Engineer: A glutamate on a strand of our target, ribonuclease VapC9 from Euryarchaeota, faces a nanobody's CDR1 and CDR2 loops, with a leucine close by.

The target sequence is MEHRKMEHFPCHESKIRVHLRMKIILDSNMLMVPGQFNVDIFEELGRLGYTEFIVPKTVLKELNMLKDRYKGKKKASVDVAISLTERCEILDEGKGFADAVILNLASKEVAVATNDKRLIKELKDRGVRVVRLRQKKLLCEE

The starting nanobody is EVQLVESGGGVVQPGGSLRLSCVASRITLSNKSVAWYRQTPGNQRDWLATILRSNFPLYADSVKGRFTVSRDNAKNTVYLQMNSLRPEDTALYYCRDQRSGYWGQGTLVTVSS

Modelled complex:
Amino acid sequence: MEHRKMEHFPCHESKIRVHLRMKIILDSNMLMVPGQFNVDIFEELGRLGYTEFIVPKTVLKELNMLKDRYKGKKKASVDVAISLTERCEILDEGKGFADAVILNLASKEVAVATNDKRLIKELKDRGVRVVRLRQKKLLCEE
Amino acid sequence: EVQLVESGGGVVQPGGSLRLSCVASRITLSNKSVAWYRQTPGNQRDWLATILRSNFPLYADSVKGRFTVSRDNAKNTVYLQMNSLRPEDTALYYCRDQRSGYWGQGTLVTVSS
Repeated sequence: MEHRKMEHFPCHESKIRVHLRMKIILDSNMLMVPGQFNVDIFEELGRLGYTEFIVPKTVLKELNMLKDRYKGKKKASVDVAISLTERCEILDEGKGFADAVILNLASKEVAVATNDKRLIKELKDRGVRVVRLRQKKLLCEE
Repeated sequence: EVQLVESGGGVVQPGGSLRLSCVASRITLSNKSVAWYRQTPGNQRDWLATILRSNFPLYADSVKGRFTVSRDNAKNTVYLQMNSLRPEDTALYYCRDQRSGYWGQGTLVTVSS
């Protein structure tokens, strides 16, 4: 039996499982979505059944580097992303770049939210659930 | 003001086990993500394990299968069970609230034959 919280999405979803306390790691490009496209990613992740949001410290470091580089609207989007990490569990784990850290932490029990096509492919090859932005409007499981 | 105190370290032989404790006196640990780290002289602290607020454990690859992190809310304590210990596990071990910048004094583990 399939369980869905919403009837219509712009993207196709043939099955959705809702599990209480599902965990998801947020990449920097996902955290940028609210400032770029005015999409409430936490509301969308909640709709998909995710209730624990994890941000590796290396992702936060990446956002801080971008804050120093960007100006204007891009910097405002980074500022929004950084502020959103206050609602997340910060995980001060291992060494390395964000993608490598995310791949090490991801598992069948820990999903990943990212829009990076290369990372999505790698995660799916490992059997990890992935959430991405579709049509600049909503988040979908891949 | 928030302080976590590590204990349970000691000297053990290779292949042995130890259980480390992480205790708070002024806060409730049940709503905190708590992590274990270790450090050898001249090196950065290495992350080992985190127990999330949901009690879901995360482990570094180097300790998966040998170490177990757990929480006992009745005792306001987080544990690190260390099995199959090796000489390279010799280090000063710390626990920390993931959001805090505070580091305690740690508890020393020595694995030697």

Analyst: Those are the target's Glu89 and Leu91. Numbering is sequential along each chain, not an antibody scheme. Every structure and binding outcome here is computed, not measured.

Engineer: What happens when the binder's leucine 58, resting against target Leu91 from CDR2, changes to tyrosine?

Analyst: That is predicted to strengthen binding and becomes the best design so far. The ring keeps Leu91, reaches target Leu105 and hydrogen-bonds to its backbone. The added reach probably helps, although binder Arg96 loses its salt bridge to target Asp92.

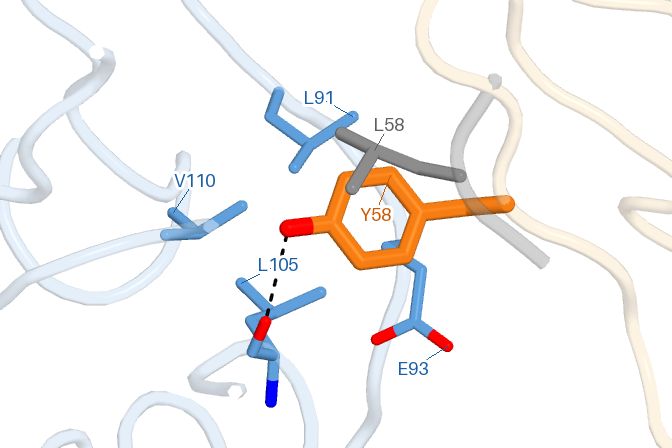
Leucine 58 to tyrosine near target Leu91 and Leu105, with the old side chain gray, the new one orange and target residues blue. These views use one predicted model apiece and draw its polar contacts as dashes; the discussion ignores those that don't recur across predictions.

Engineer: And serine 30 to alanine with asparagine 31 to histidine? Neither CDR1 residue has a steady target contact.

Analyst: Predicted binding is about the same, so neither is kept. The replacements also stay clear of the target.

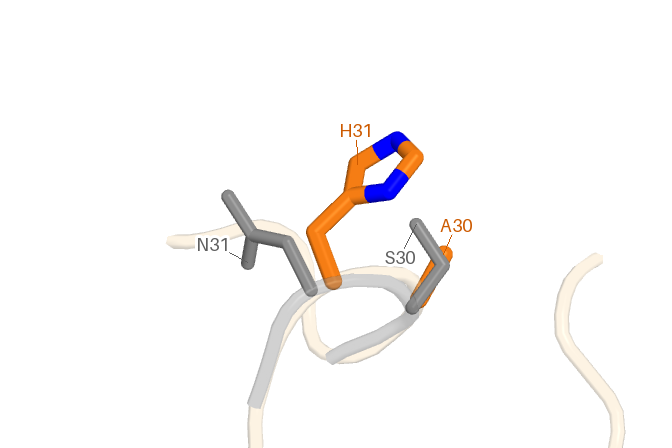
Serine 30 to alanine and asparagine 31 to histidine, with no target residue close enough to draw.

Engineer: Next come serine 33 to threonine, threonine 50 to arginine, tyrosine 58 to phenylalanine and arginine 99 to asparagine. On the target, Ser33 hydrogen-bonds to Glu89, Thr50 touches Leu91, and Tyr58 covers Leu91 and Leu105. Arg99, in CDR3, pairs with Glu86, touches Ile90 and hydrogen-bonds to the Thr85 and Cys88 backbone.

Analyst: Together they are predicted to weaken binding sharply, leaving no reliable pose. Burying arginine against a leucine could be costly, but no single mutation can be blamed.

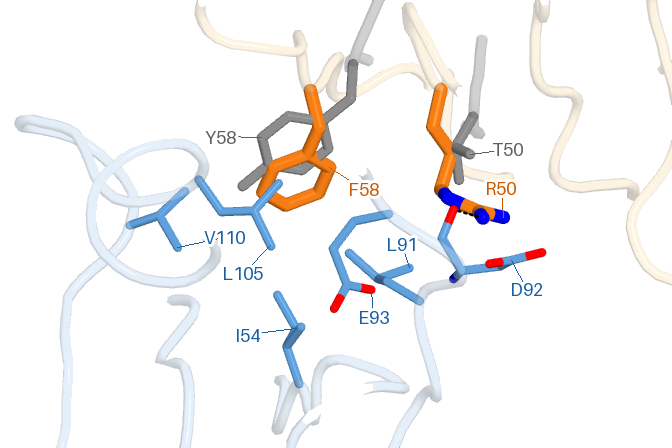
Tyrosine 58 to phenylalanine and threonine 50 to arginine, near target Ile54, Leu91 and Leu105.

Engineer: What about just asparagine 31 to threonine, away from the interface?

Analyst: Predicted binding hardly moves. Threonine finds no partner either, and Asn31 stays.

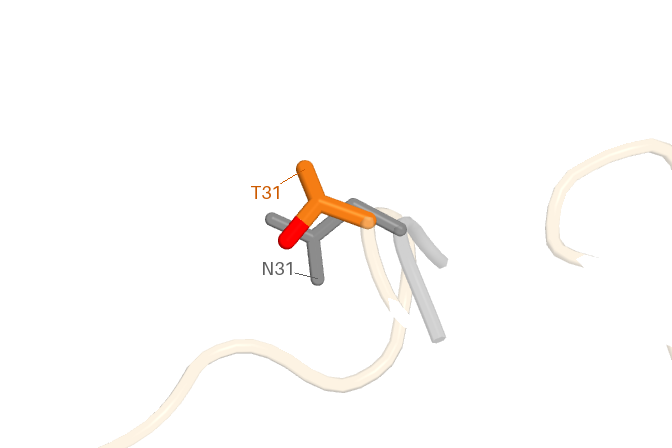
Asparagine 31 to threonine, with no target residue within drawing range.

Engineer: Take serine 33 to arginine, threonine 50 to valine, leucine 52 to tyrosine and arginine 99 to lysine. The old residues meet target Glu89, Leu91, Ile54 and the stretch around Glu86, respectively.

Analyst: The set is predicted to weaken binding greatly, and its placement is uncertain. Larger side chains at 33 and 52 may crowd the strands, while lysine offers fewer hydrogen bonds than arginine.

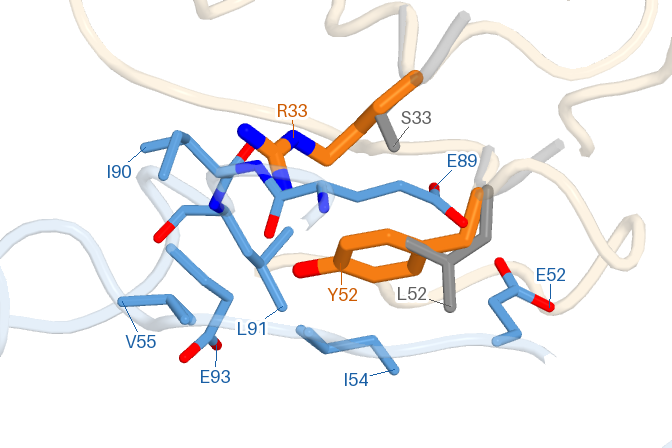
Leucine 52 to tyrosine and serine 33 to arginine, overlaid on the earlier pose near target Ile54 and Glu89.

Engineer: How does serine 100 to glutamate fare? That CDR3 serine has no lasting contact.

Analyst: It leaves predicted binding essentially unchanged and is set aside. The new charge meets nothing on the target.

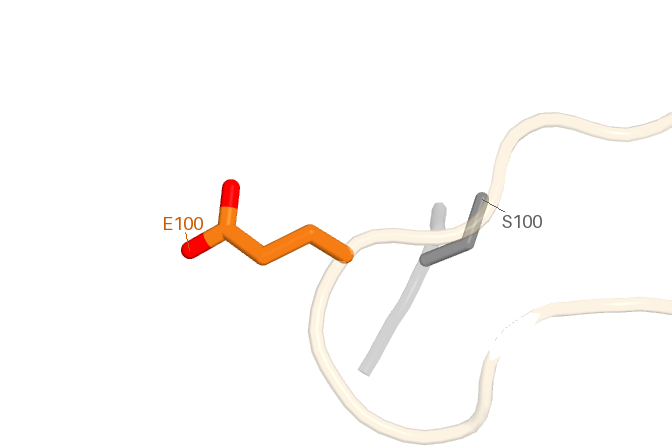
Serine 100 to glutamate, with no target residue nearby to show.

Engineer: Consider threonine 28 to aspartate, serine 33 to alanine, tyrosine 58 to leucine and glycine 101 to aspartate. Only Ser33 and Tyr58 engage the target, at Glu89 and the two leucines.

Analyst: Predicted binding holds level, so the tyrosine design stays. Ala33 grazes target Glu89, Asp101 grazes Lys57, and Leu58 keeps only Leu91. Binder Asp46 and Arg96 regain salt bridges to target Lys95 and Asp92, perhaps offsetting the losses.

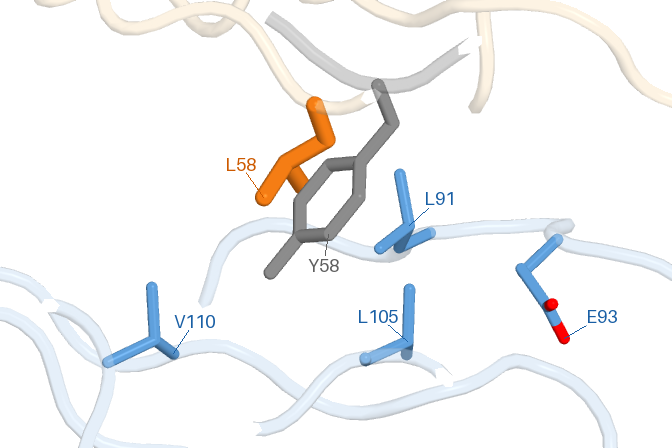
Tyrosine 58 to leucine beside target Leu91 and Leu105.

Engineer: Now serine 33 to glycine, threonine 50 to glutamate, phenylalanine 56 to leucine and arginine 99 to methionine. Phe56 lies against target Lys23, Glu109 and Val110; the others meet Glu89, Leu91 and the Glu86 region.

Analyst: A large weakening is predicted, with no dependable pose. Removing a positive charge and adding a negative one plausibly suits this acidic surface poorly, though the effects are entangled.

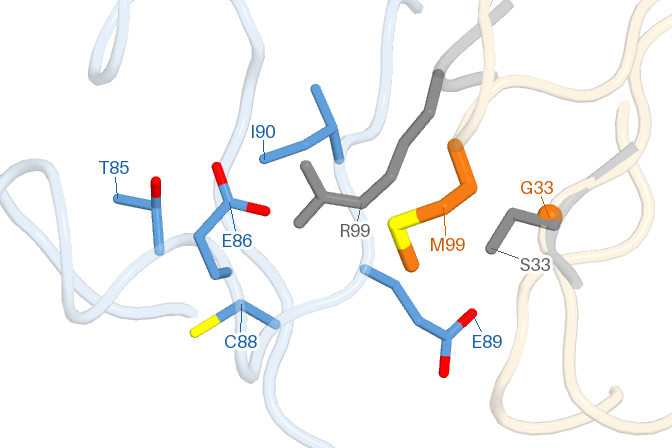
Arginine 99 to methionine and serine 33 to glycine, placed on the earlier pose near target Glu86 and Glu89.

Engineer: What of threonine 50 to valine, leucine 52 to tyrosine, arginine 53 to leucine and arginine 99 to serine? The first two touch target Leu91 and Ile54, and the arginines form salt bridges with Glu89 and Glu86.

Analyst: These are predicted to weaken binding severely, and no convincing complex emerges. Losing both charge pairs is one possible cause.

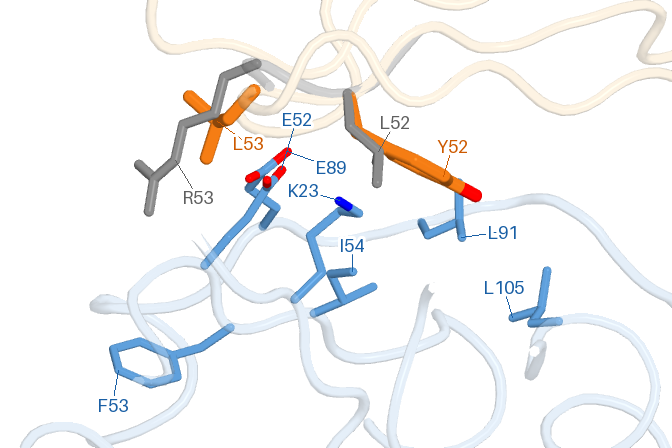
Leucine 52 to tyrosine and arginine 53 to leucine, superposed on the earlier pose near target Ile54 and Glu89.

Engineer: Suppose we pair serine 30 to alanine with tyrosine 58 to phenylalanine. Ser30 has no partner, while Tyr58 covers both target leucines and bonds to the Leu105 backbone.

Analyst: The pair is predicted to strengthen binding, making this the best design so far. Ala30 stays out of contact. Phe58 gives up the hydrogen bond but nestles among target Ile54, Leu91, Leu105 and Val110. That fuller hydrophobic fit is the likelier cause, though it is not tested alone.

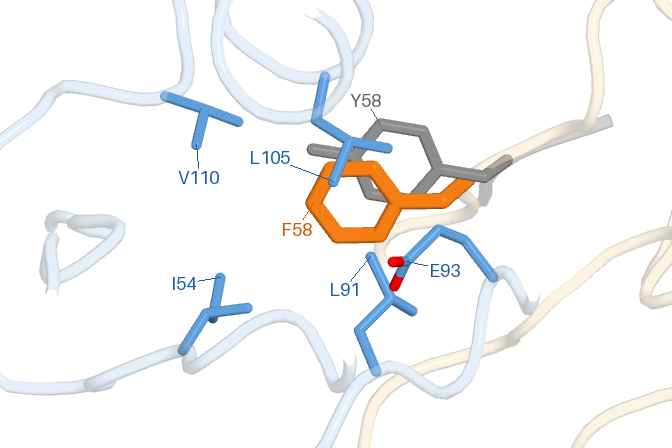
Tyrosine 58 to phenylalanine among target Ile54, Leu91, Leu105 and Val110.

Engineer: And arginine 99 to glutamate? Here the arginine hydrogen-bonds to the backbone of target Thr85, Glu86 and Cys88.

Analyst: It is predicted to weaken binding. Glu99 holds no steady contact, probably because a carboxylate cannot donate hydrogen bonds to backbone carbonyls.

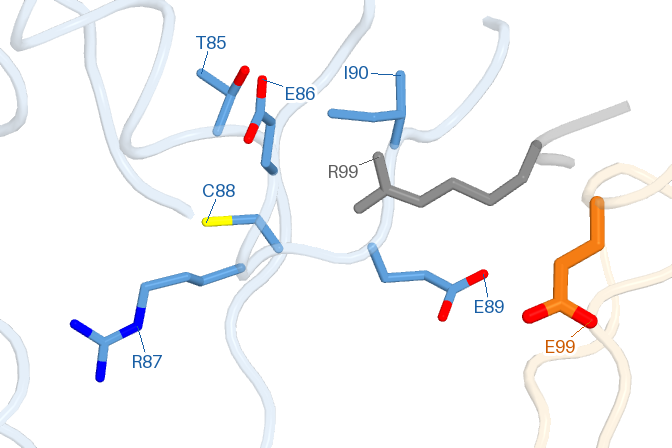
Arginine 99 to glutamate near target Thr85, Glu86 and Cys88.

Engineer: What about leucine 52 to proline, where leucine leans on target Ile54?

Analyst: Predicted binding weakens drastically, with no trustworthy pose. Proline may both shorten that contact and distort CDR2.

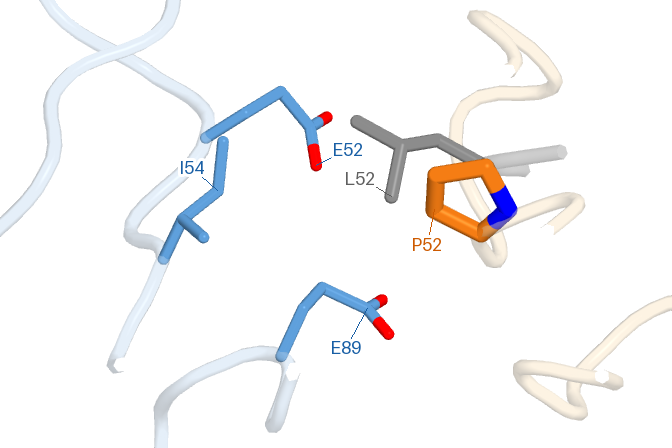
Leucine 52 to proline near target Glu52, Ile54 and Glu89.

Engineer: Next are valine 34 to methionine, asparagine 55 to serine, proline 57 to alanine and serine 100 to glutamate. None steadily touches the target.

Analyst: This combination is predicted to strengthen binding, and all four carry forward in the best design so far. The new side chains make no steady contacts, but binder Leu52 and the Arg53 backbone now engage target Glu89, and binder Gln98 meets Asp92. The loops may settle differently; the contacts do not reveal which mutation matters.

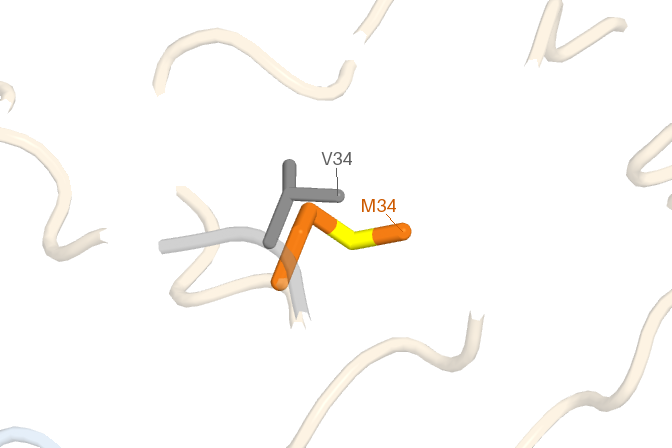
Valine 34 to methionine, with no target residue close enough to appear.

Engineer: How about arginine 53 to proline with phenylalanine 56 to arginine? Arg53 holds target Glu89 through both side chain and backbone, and Phe56 covers Lys23, Glu109 and Val110.

Analyst: They are predicted to weaken binding heavily, leaving the pose unresolved. Proline has neither a charge nor a backbone NH, and arginine may replace the ring poorly. Either could be responsible.

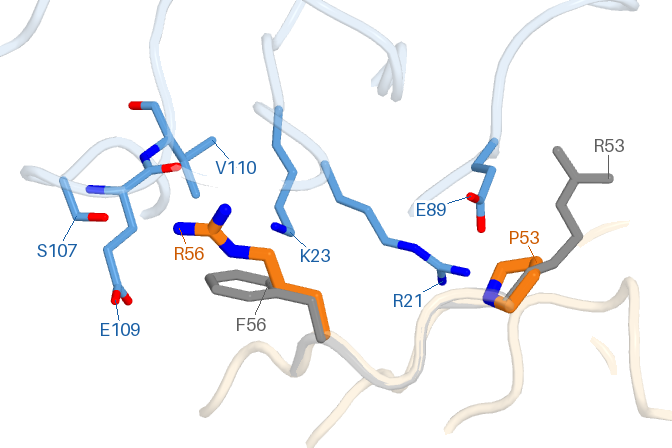
Arginine 53 to proline and phenylalanine 56 to arginine, laid over the earlier pose near target Lys23, Glu89, Glu109 and Val110.

Engineer: And arginine 99 to threonine? The arginine now pairs with target Glu86, touches Ile90 and bonds to the Thr85 and Cys88 backbone.

Analyst: That is predicted to weaken binding substantially. Thr99 loses those contacts, and binder Arg53 loosens its hold on target Glu89. Since a neutral replacement also suffers, arginine's reach and hydrogen-bond donors seem to matter beyond simply avoiding repulsion.

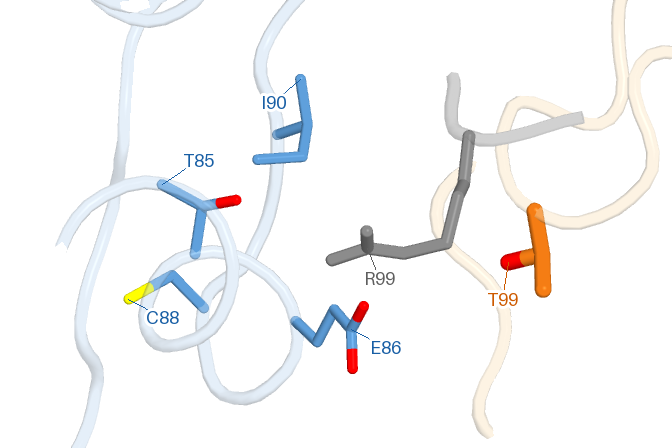
Arginine 99 to threonine near target Thr85, Glu86, Cys88 and Ile90.

Engineer: What does serine 33 to tyrosine do, given the serine's hydrogen bond to target Glu89?

Analyst: It is predicted to weaken binding dramatically, with no credible pose. Alanine is tolerated here alongside other mutations, so crowding is a likelier explanation than the lost bond.

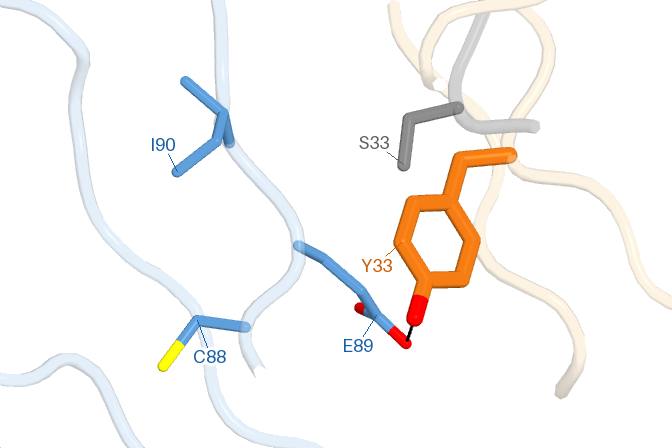
Serine 33 to tyrosine near target Cys88, Glu89 and Ile90.

Engineer: Which design is best overall?

Analyst: The one carrying Ala30, Met34, Ser55, Ala57, Phe58 and Glu100. It is predicted to bind far more strongly than the start, with moderate confidence in the modelled interface.

Its sequence is EVQLVESGGGVVQPGGSLRLSCVASRITLANKSMAWYRQTPGNQRDWLATILRSSFAFYADSVKGRFTVSRDNAKNTVYLQMNSLRPEDTALYYCRDQREGYWGQGTLVTVSS

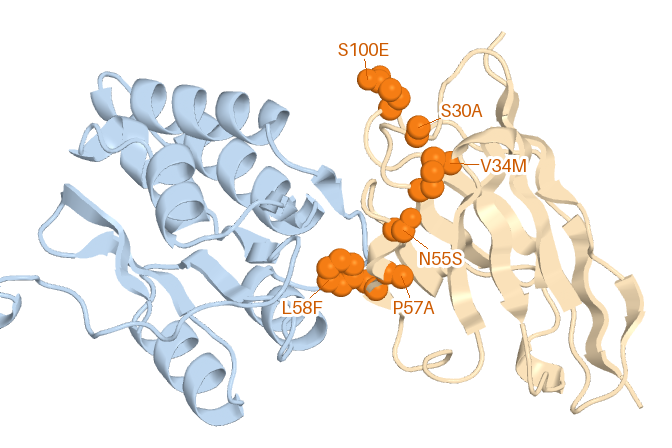
The final complex, with the target pale blue, the binder pale orange and side chains differing from the start as orange spheres.

Engineer: So what does this target want from a binder?

Analyst: The predictions favor hydrophobic packing flanked by positive charge. Binder position 58 suits phenylalanine against target Ile54, Leu91, Leu105 and Val110. Leu52 supports that patch, as apparently do Thr50 and Phe56, which change only in groups. Arginine at 99 has the clearest support, reaching target Glu86 and the nearby backbone, while arginines at 53 and 96 pair with Glu89 and Asp92. The predictions favor keeping position 33 small and avoiding proline at 52, short or acidic residues at 99, and replacement of several of these contact residues at once.